# Mutating a minibinder against a glycoside hydrolase

The target is a glycoside hydrolase family protein from Gammaproteobacteria.

Target sequence: MANRKKLKQLIALHEGLKLTPYRCPSNKLTIGYGRNLEDNGILKSEADLMMANDIDAAEHELAANVPCYQSLCQVRKAVLIDMSYNMGWPTLSKFKRFFAALNDENYSEAAAEMLDSRWADQVKIRAVRLALMMDTGQWPEDL

Starting binder: MSESEREFEEYVALLRLIIKRFPGEDSGKRSVFIKKFERIAKLDLSKDFLRKFRKIRKELLRE

Predicted starting complex, target first:
């Protein structure tokens, strides 16, 4: 391609940019610069990038809203990131007893509060793994 | 093996890990954690698999 920059500009002009899904004139679920999701989906490399961005966003939000976040060990930070990635910060922020225990560095009680939640009822064994990580501060051996 | 058997094996593996790697807390705190885990297992496992899970739990804890 002799001028890739101009080609990108031309395609962007014709297709527009939509960051949320829409229906194209042919009634296909579409996103971005006219990417037909129904026929083309996404690439693994695109999925990996989306996950990396979503992890970064979750961590930035936790750092801004959870006073003890920076003092947590790597494993316990990962527990919070996984929970926020799964349910979103607005939902996670409602776990008042969990954060009270976390702020007291009572990780056994924090893990117990995780397992008492409706979230745990929904995600089941995922919640048990995360609660064990919270309690122990250790990665699971099967990782 | 079936998907339900794979799920059961995951629960048993995690049960063994919890018992082995419980973070040095007294038996009371370990028992509370295991009780909460069993509540989750009850929600997810079939009646037959839950019975097997409880039997394994008792054997591992010598109950």
């Amino acid at each position: 391609m002799a001028n890739r920059k101009k080609l990108k500009q031309l395609i962007a002009l014709h297709e527009g940019l939509k960051l949320t899904p829409y229906r194209c004139p042919s009634n296909k679920l579409t996103i971005g610069y006219g990417r037909n999701l129904e026929d083309n989906g996404i690439l693994k490399s695109e999925a990996d990038l989306m996950m990396a961005n979503d992890i970064d966003a979750a961590e930035h939000e936790l750092a801004a809203n959870v006073p003890c976040y920076q003092s947590l060990c790597q494993v316990r930070k990962a527990v919070l990131i996984d929970m926020s990635y799964n349910m979103g910060w607005p939902t996670l922020s409602k776990f008042k007893r969990f954060f009270a225990a976390l702020n007291d560095e009572n990780y056994s009680e924090a893990a117990a509060e995780m397992l008492d939640s409706r979230w745990a009822d929904q995600v089941k064994i995922r919640a048990v793994r995360l609660a064990l990580m919270m309690d122990t501060g250790q990665w699971p051996e099967d990782l | 093996m079936s998907e339900s058997e794979r799920e059961f094996e995951e629960y048993v593996a995690l049960l063994r890990l919890i018992i082995k790697r419980f973070p040095g807390e007294d038996s009371g705190k370990r028992s509370v954690f295991i009780k909460k885990f069993e509540r989750i297992a009850k929600l997810d496992l079939s009646k037959d698999f839950l019975r097997k899970f409880r039997k394994i739990r008792k054997e591992l804890l010598r109950e």

All structures and outcomes here are computed, so a prediction, not an experiment, decides each comparison.

## Helix 2 and the target's nonpolar surface

What does F33H/I40S, in binder helix 2, do?

Prediction: The mutant scores far below the starting design, our baseline. Originally, F33 rests on target L115, A131 and L132, and I40 on target K124 and V128. Both replacements are polar and may cover this surface less well, but the mutant cannot be placed reliably, so its contacts are unknown.

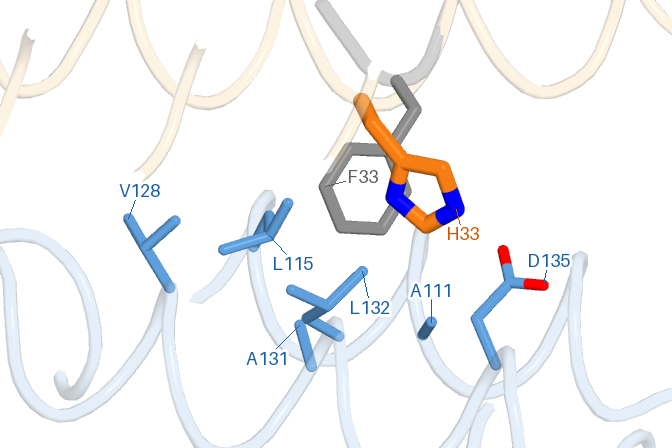
F33H laid onto the earlier pose near target L115, A131 and L132, with the old side chain gray, the new one orange and target residues blue. Throughout, dashed lines are the polar contacts of just the one model drawn; the text goes by what most predictions agree on, which may be fewer bonds.

What if F33H is paired with a helix 1 mutation, as K20R/F33H?

Prediction: Binding is predicted to be much weaker. Neither side chain at position 20 holds a target contact. H33 trades the phenylalanine's partners for target A112, and the binder shifts, parting L14 from target I125. Position 33 looks the likelier cause, though it is not tested alone.

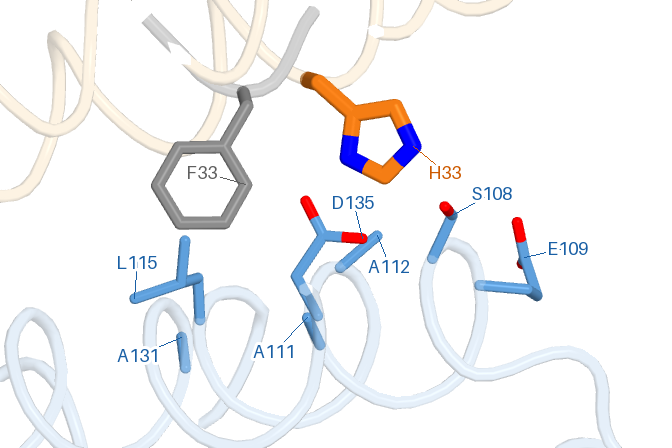
F33H beside target A111, A112, L115 and A131.

How does K29R/I40S, in helix 2, compare?

Prediction: It falls far below the baseline. K29 has no stable target partner to lose, whereas serine removes the branched side chain lying against target K124 and V128. That loss may matter in this design, but no dependable pose shows it.

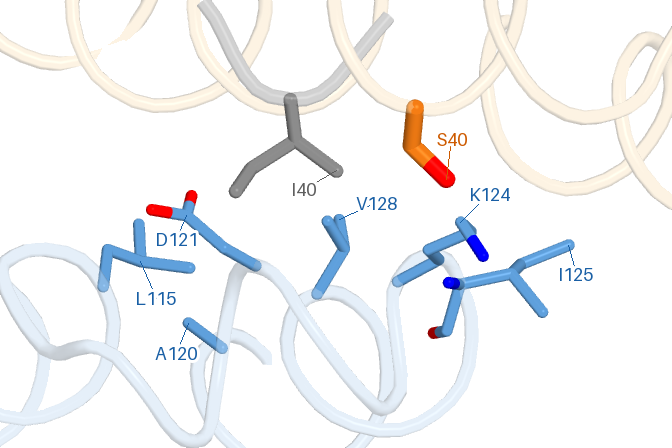
I40S near target K124, I125 and V128.

## Charged contacts with target E141 and D121

What follows from R21K/I34V, in helices 1 and 2?

Prediction: Modelled binding is far weaker. The baseline's R21 forms a salt bridge with target E141, while I34 makes no consistent contact. Lysine keeps the charge but lacks arginine's broad hydrogen-bonding group. With the mutant's placement uncertain, that is only a possible reason.

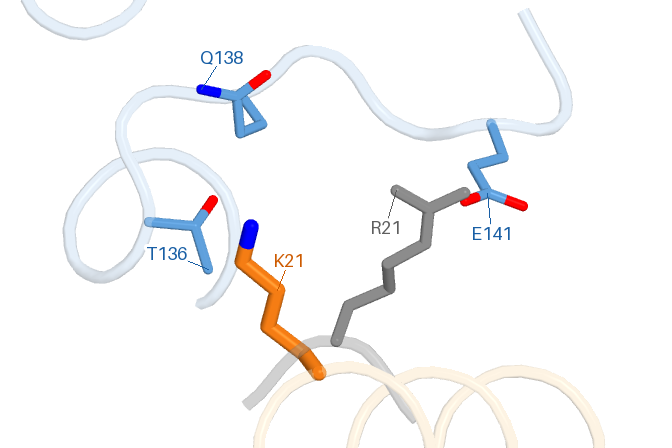
R21K with target T136, Q138 and E141.

How does E25M/R39K, in a loop and helix 2, fare?

Prediction: This pair scores far below the baseline. R39 hydrogen-bonds to the backbone of target L115 and forms a salt bridge with target D121, which K39 merely grazes. M25 only brushes target D135. Positive charge alone seems unable to reproduce the arginine's contacts.

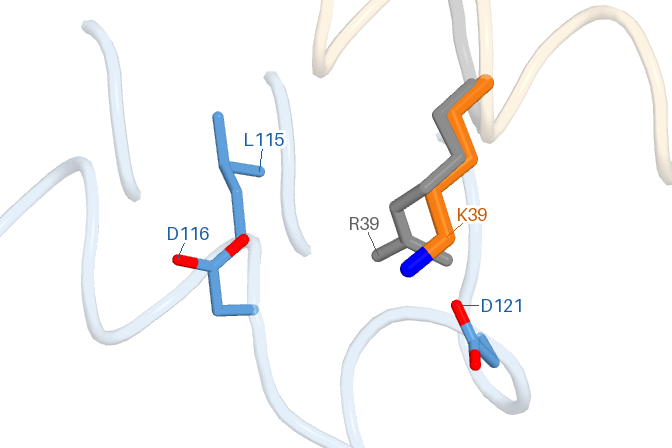
R39K beside target L115, D116 and D121.

What about Y11H/R39Q, in helices 1 and 2?

Prediction: Much weaker binding is expected. H11 still sits on target I125, as the tyrosine does, but neutral Q39 keeps none of the arginine's contacts. Elsewhere, R21 loses its salt bridge to target E141, and a new one from E10 to target R129 apparently cannot compensate.

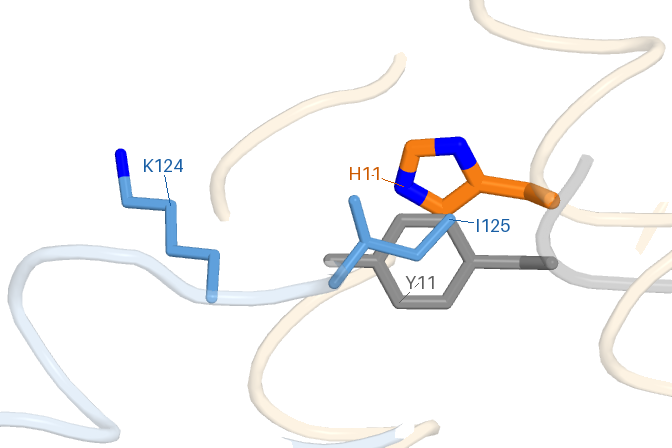
Y11H next to target K124 and I125.

## The helix faces around target V128 and L132

What happens with the larger side chains of E10F/F37W?

Prediction: The mutant scores below the baseline. In helix 1, E10 skims target I125 and R129, while F10 lies against these and L132, P140 and D142. In helix 2, W37 extends beyond target V128 to L115, A120 and K124. However, the binder moves, and L14, L17 and I18 lose contacts, suggesting that the added bulk displaces useful packing.

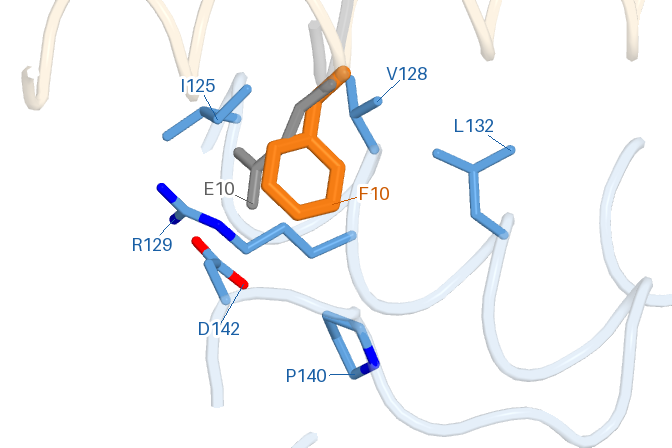
E10F near target I125, R129, L132 and P140, with the old binder laid onto the new pose.

Where does L17Y/R39A land?

Prediction: Its computed binding is weaker. Y17, in helix 1, retains the leucine's partners, target L132 and E141. A39 no longer reaches the target, and K36 switches its salt bridge from target D116 to D121. The R39 replacements together suggest that arginine helps the starting design, although each comes with another mutation.

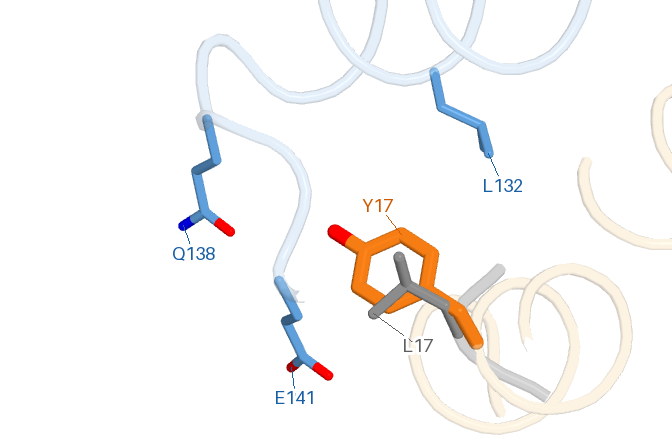
L17Y alongside target L132, Q138 and E141.

What is the effect of I40A/L43E, in helix 2?

Prediction: It scores below the baseline. A40 still touches target K124 but loses V128. Position 43 leaves target D121 to form a salt bridge with target K124. The charges match well, but lost packing, including I18 against target L132, may outweigh that gain.

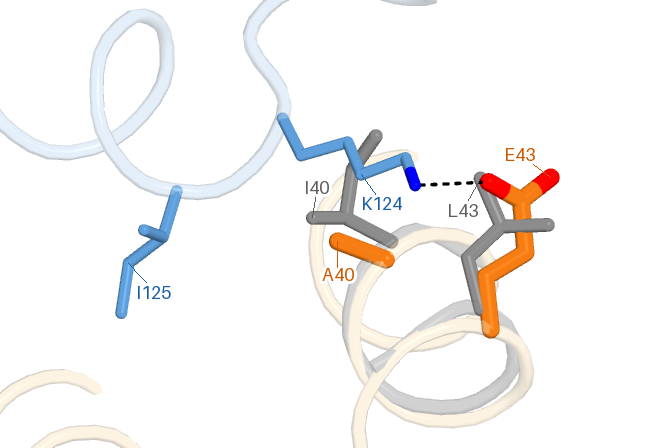
I40A/L43E by target K124 and I125, with the old binder laid onto the new pose.

How does the binder respond to R21Y/P23R, in helix 1 and the following loop?

Prediction: Expected binding becomes far weaker. Tyrosine cannot replace R21's salt bridge to target E141. P23 has no regular target contact, though proline may shape the loop. Either mutation could be responsible, and the pose is too uncertain to say.

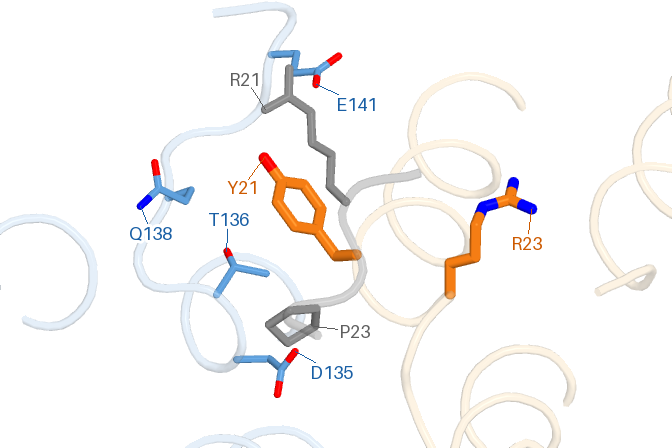
R21Y/P23R near target D135, T136, Q138 and E141.

What does E25P/I40S do?

Prediction: The result lies far below the baseline. Loop position 25 has no lasting target contact before or after. S40 keeps target K124 but gives up V128, and I18 comes off target L132. Thinner nonpolar packing is a plausible cause, as is a loop strained by proline.

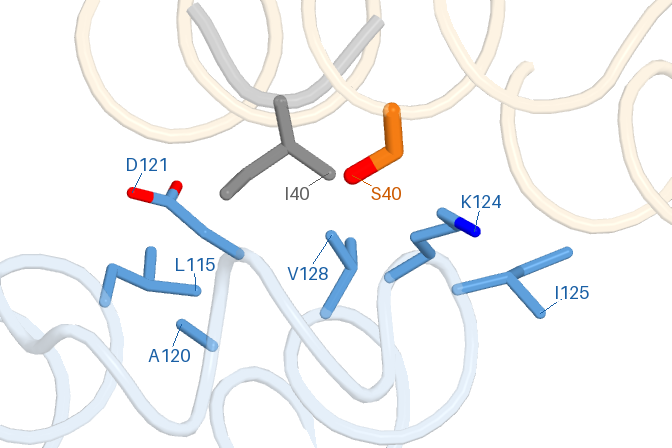
I40S with target A120, K124 and V128.

And E25N/I40D, at the same positions?

Prediction: Modelled binding is much weaker, with no trustworthy pose. Aspartate could in principle pair with target K124, but it also puts a charge where I40 meets nonpolar target V128. That mismatch may be costly, while the part played by N25 is unknown.

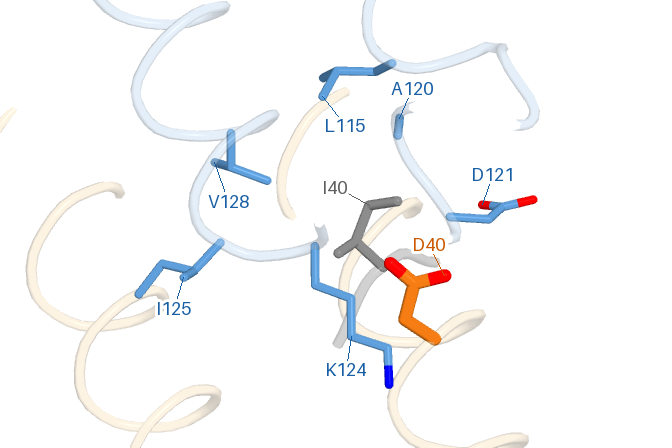
I40D near target D121, K124 and V128.

How does Y11Q/F37V, which replaces a ring in each of helices 1 and 2, compare?

Prediction: It scores far below the baseline. Y11 covers target I125 and F37 covers target V128. Polar glutamine and short valine may serve these nonpolar residues poorly, though the new contacts cannot be assigned with confidence.

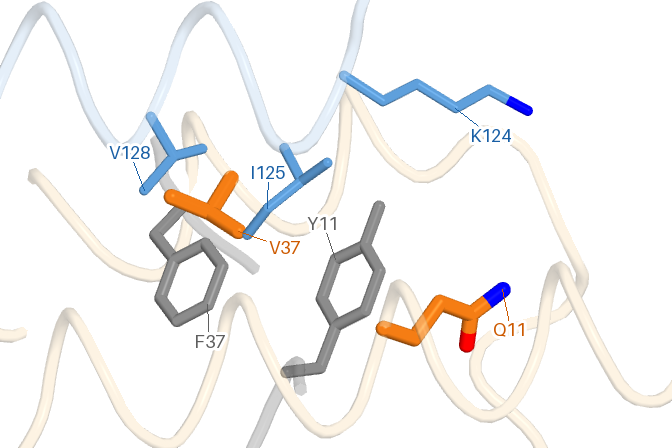
Y11Q/F37V beside target K124, I125 and V128.

What comes of L14F/F37W, in the same helices?

Prediction: Far weaker binding is predicted. L14 spans target I125, V128 and R129, whereas F14 meets V128 and L132. W37 reaches only target V128, like the phenylalanine, and I18 loses target L132. The larger rings may crowd this patch.

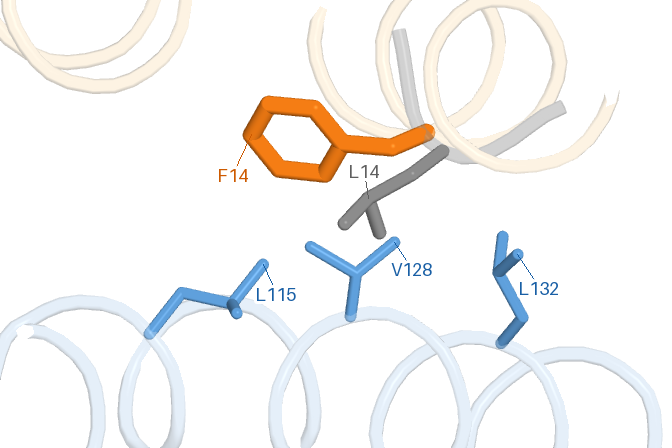
L14F near target L115, V128 and L132, with the old binder laid onto the new pose.

What happens with L17E/F37L?

Prediction: The mutant scores far above the baseline and takes its place. E17 keeps the leucine's contacts with target L132 and E141, adds P140, and hydrogen-bonds to the E141 backbone. Position 37 moves from target V128 to I125. E10 gains a salt bridge to target R129, while R21 loses its own to target E141. The backbone bond and a compact yet nonpolar L37 may both help, but their effects cannot be separated.

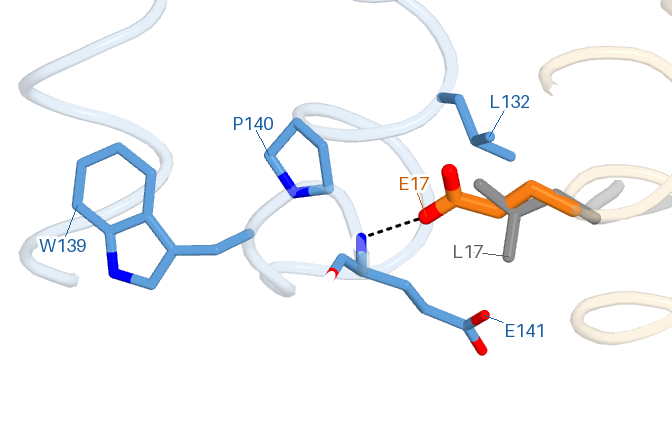
L17E with target L132, W139, P140 and E141.

## The edges at target E141, K124 and D135

With L17E/F37L carried forward, what does K20R/I40S do?

Prediction: Computed binding is stronger, and this mutant becomes the baseline. R20 preserves the salt bridge that K20 now makes with target E141. S40 touches target K124, as I40 does, and L37 gains target V128. Earlier I40S mutants fare badly, but here I40 has already left V128, so serine may cost little. Neither mutation can be credited alone.

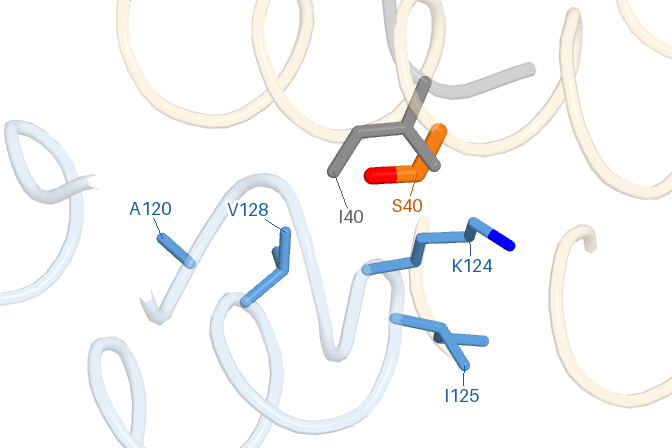
I40S beside target A120, K124, I125 and V128.

How does F22L/L50F, in a loop and helix 3, fare?

Prediction: It drops far below the new baseline. F22 lies across target L132, D135 and T136, while L22 retains only L132. L14 also loses target R129. Position 50 makes no persistent target contact in either form, so the lost ring is the likelier cause, though F50 could disturb the binder's fold.

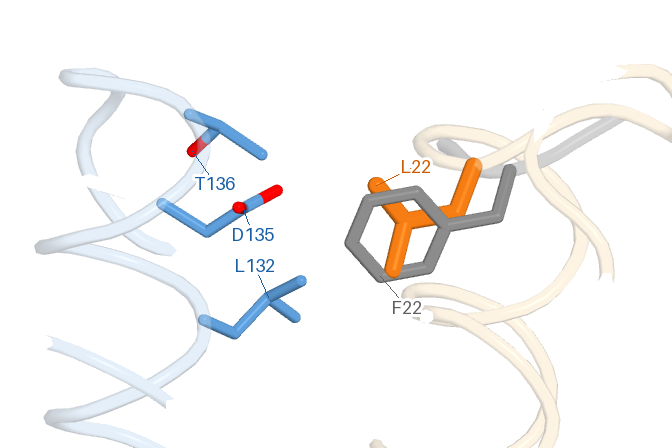
F22L next to target L132, D135 and T136.

What about L43E/S46T, in helix 2 and the loop beyond it?

Prediction: Predicted binding is about the same, and the baseline stays. L43 already leans on target K124, and E43 adds a salt bridge to it. Position 46 remains out of steady contact. An exposed charge pair may gain little because water competes for both partners.

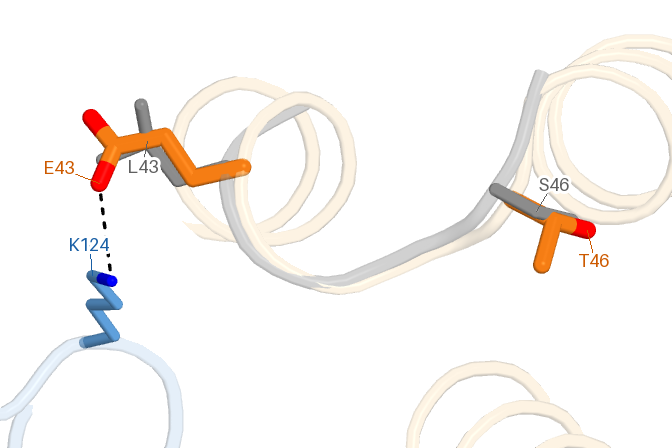
L43E/S46T with target K124.

What is the effect of E7D/F33H, in helices 1 and 2?

Prediction: The mutant scores roughly level with the baseline and is not kept. Neither E7 nor D7 engages the target steadily. H33 loses target L115, retains A131 and L132, and hydrogen-bonds to target D135, which loses its salt bridge to binder K29. These exchanges may balance, with this baseline holding histidine in a position not seen in the earlier F33H mutants.

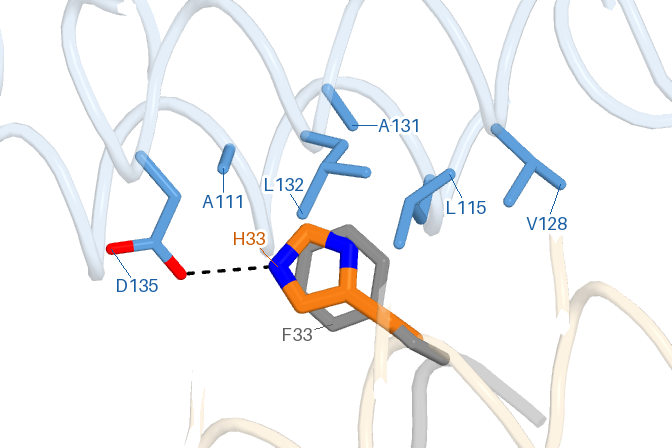
F33H near target L115, A131, L132 and D135.

## The whole interface

The best design carries L17E/K20R/F37L/I40S and scores far above the start, with a confidently predicted interface.

Final binder: MSESEREFEEYVALLREIIRRFPGEDSGKRSVFIKKLERSAKLDLSKDFLRKFRKIRKELLRE

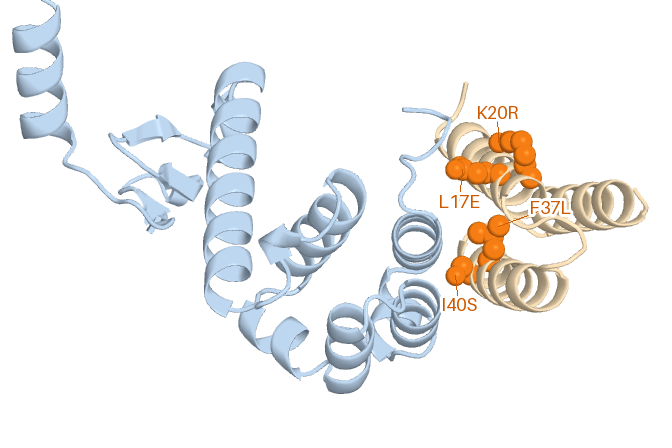
The final complex, with the target pale blue, the binder pale orange and side chains that differ from the start as orange spheres.

The predictions favor a nonpolar center with side chains of fitting size. Binder Y11, L14 and L37 gather around target I125, with both leucines also on V128. The rings of F22 and F33 meet target L132 and its neighbors. At position 37, the leucine mutant improves, while those with valine or tryptophan decline.

Around this center, they favor polar side chains that reach the target's backbone or opposite charges. E17 hydrogen-bonds to the backbone of target E141 despite their like charges, and R20 and R21 pair with its side chain. K29 pairs with target D135, K36 with target D121, and D44 with target K124.

The predictions argue against extra bulk at binder positions 14 and 37, removing the F22 ring, and replacing R21, even with lysine. Mutants replacing R39 also score below the start, although R39 is not among the final contacts. Serine at 40 and histidine at 33 are tolerated only in designs that already carry L17E/F37L. Because every mutation comes paired with another, these preferences are inferences, best applied with the neighboring side chains in mind.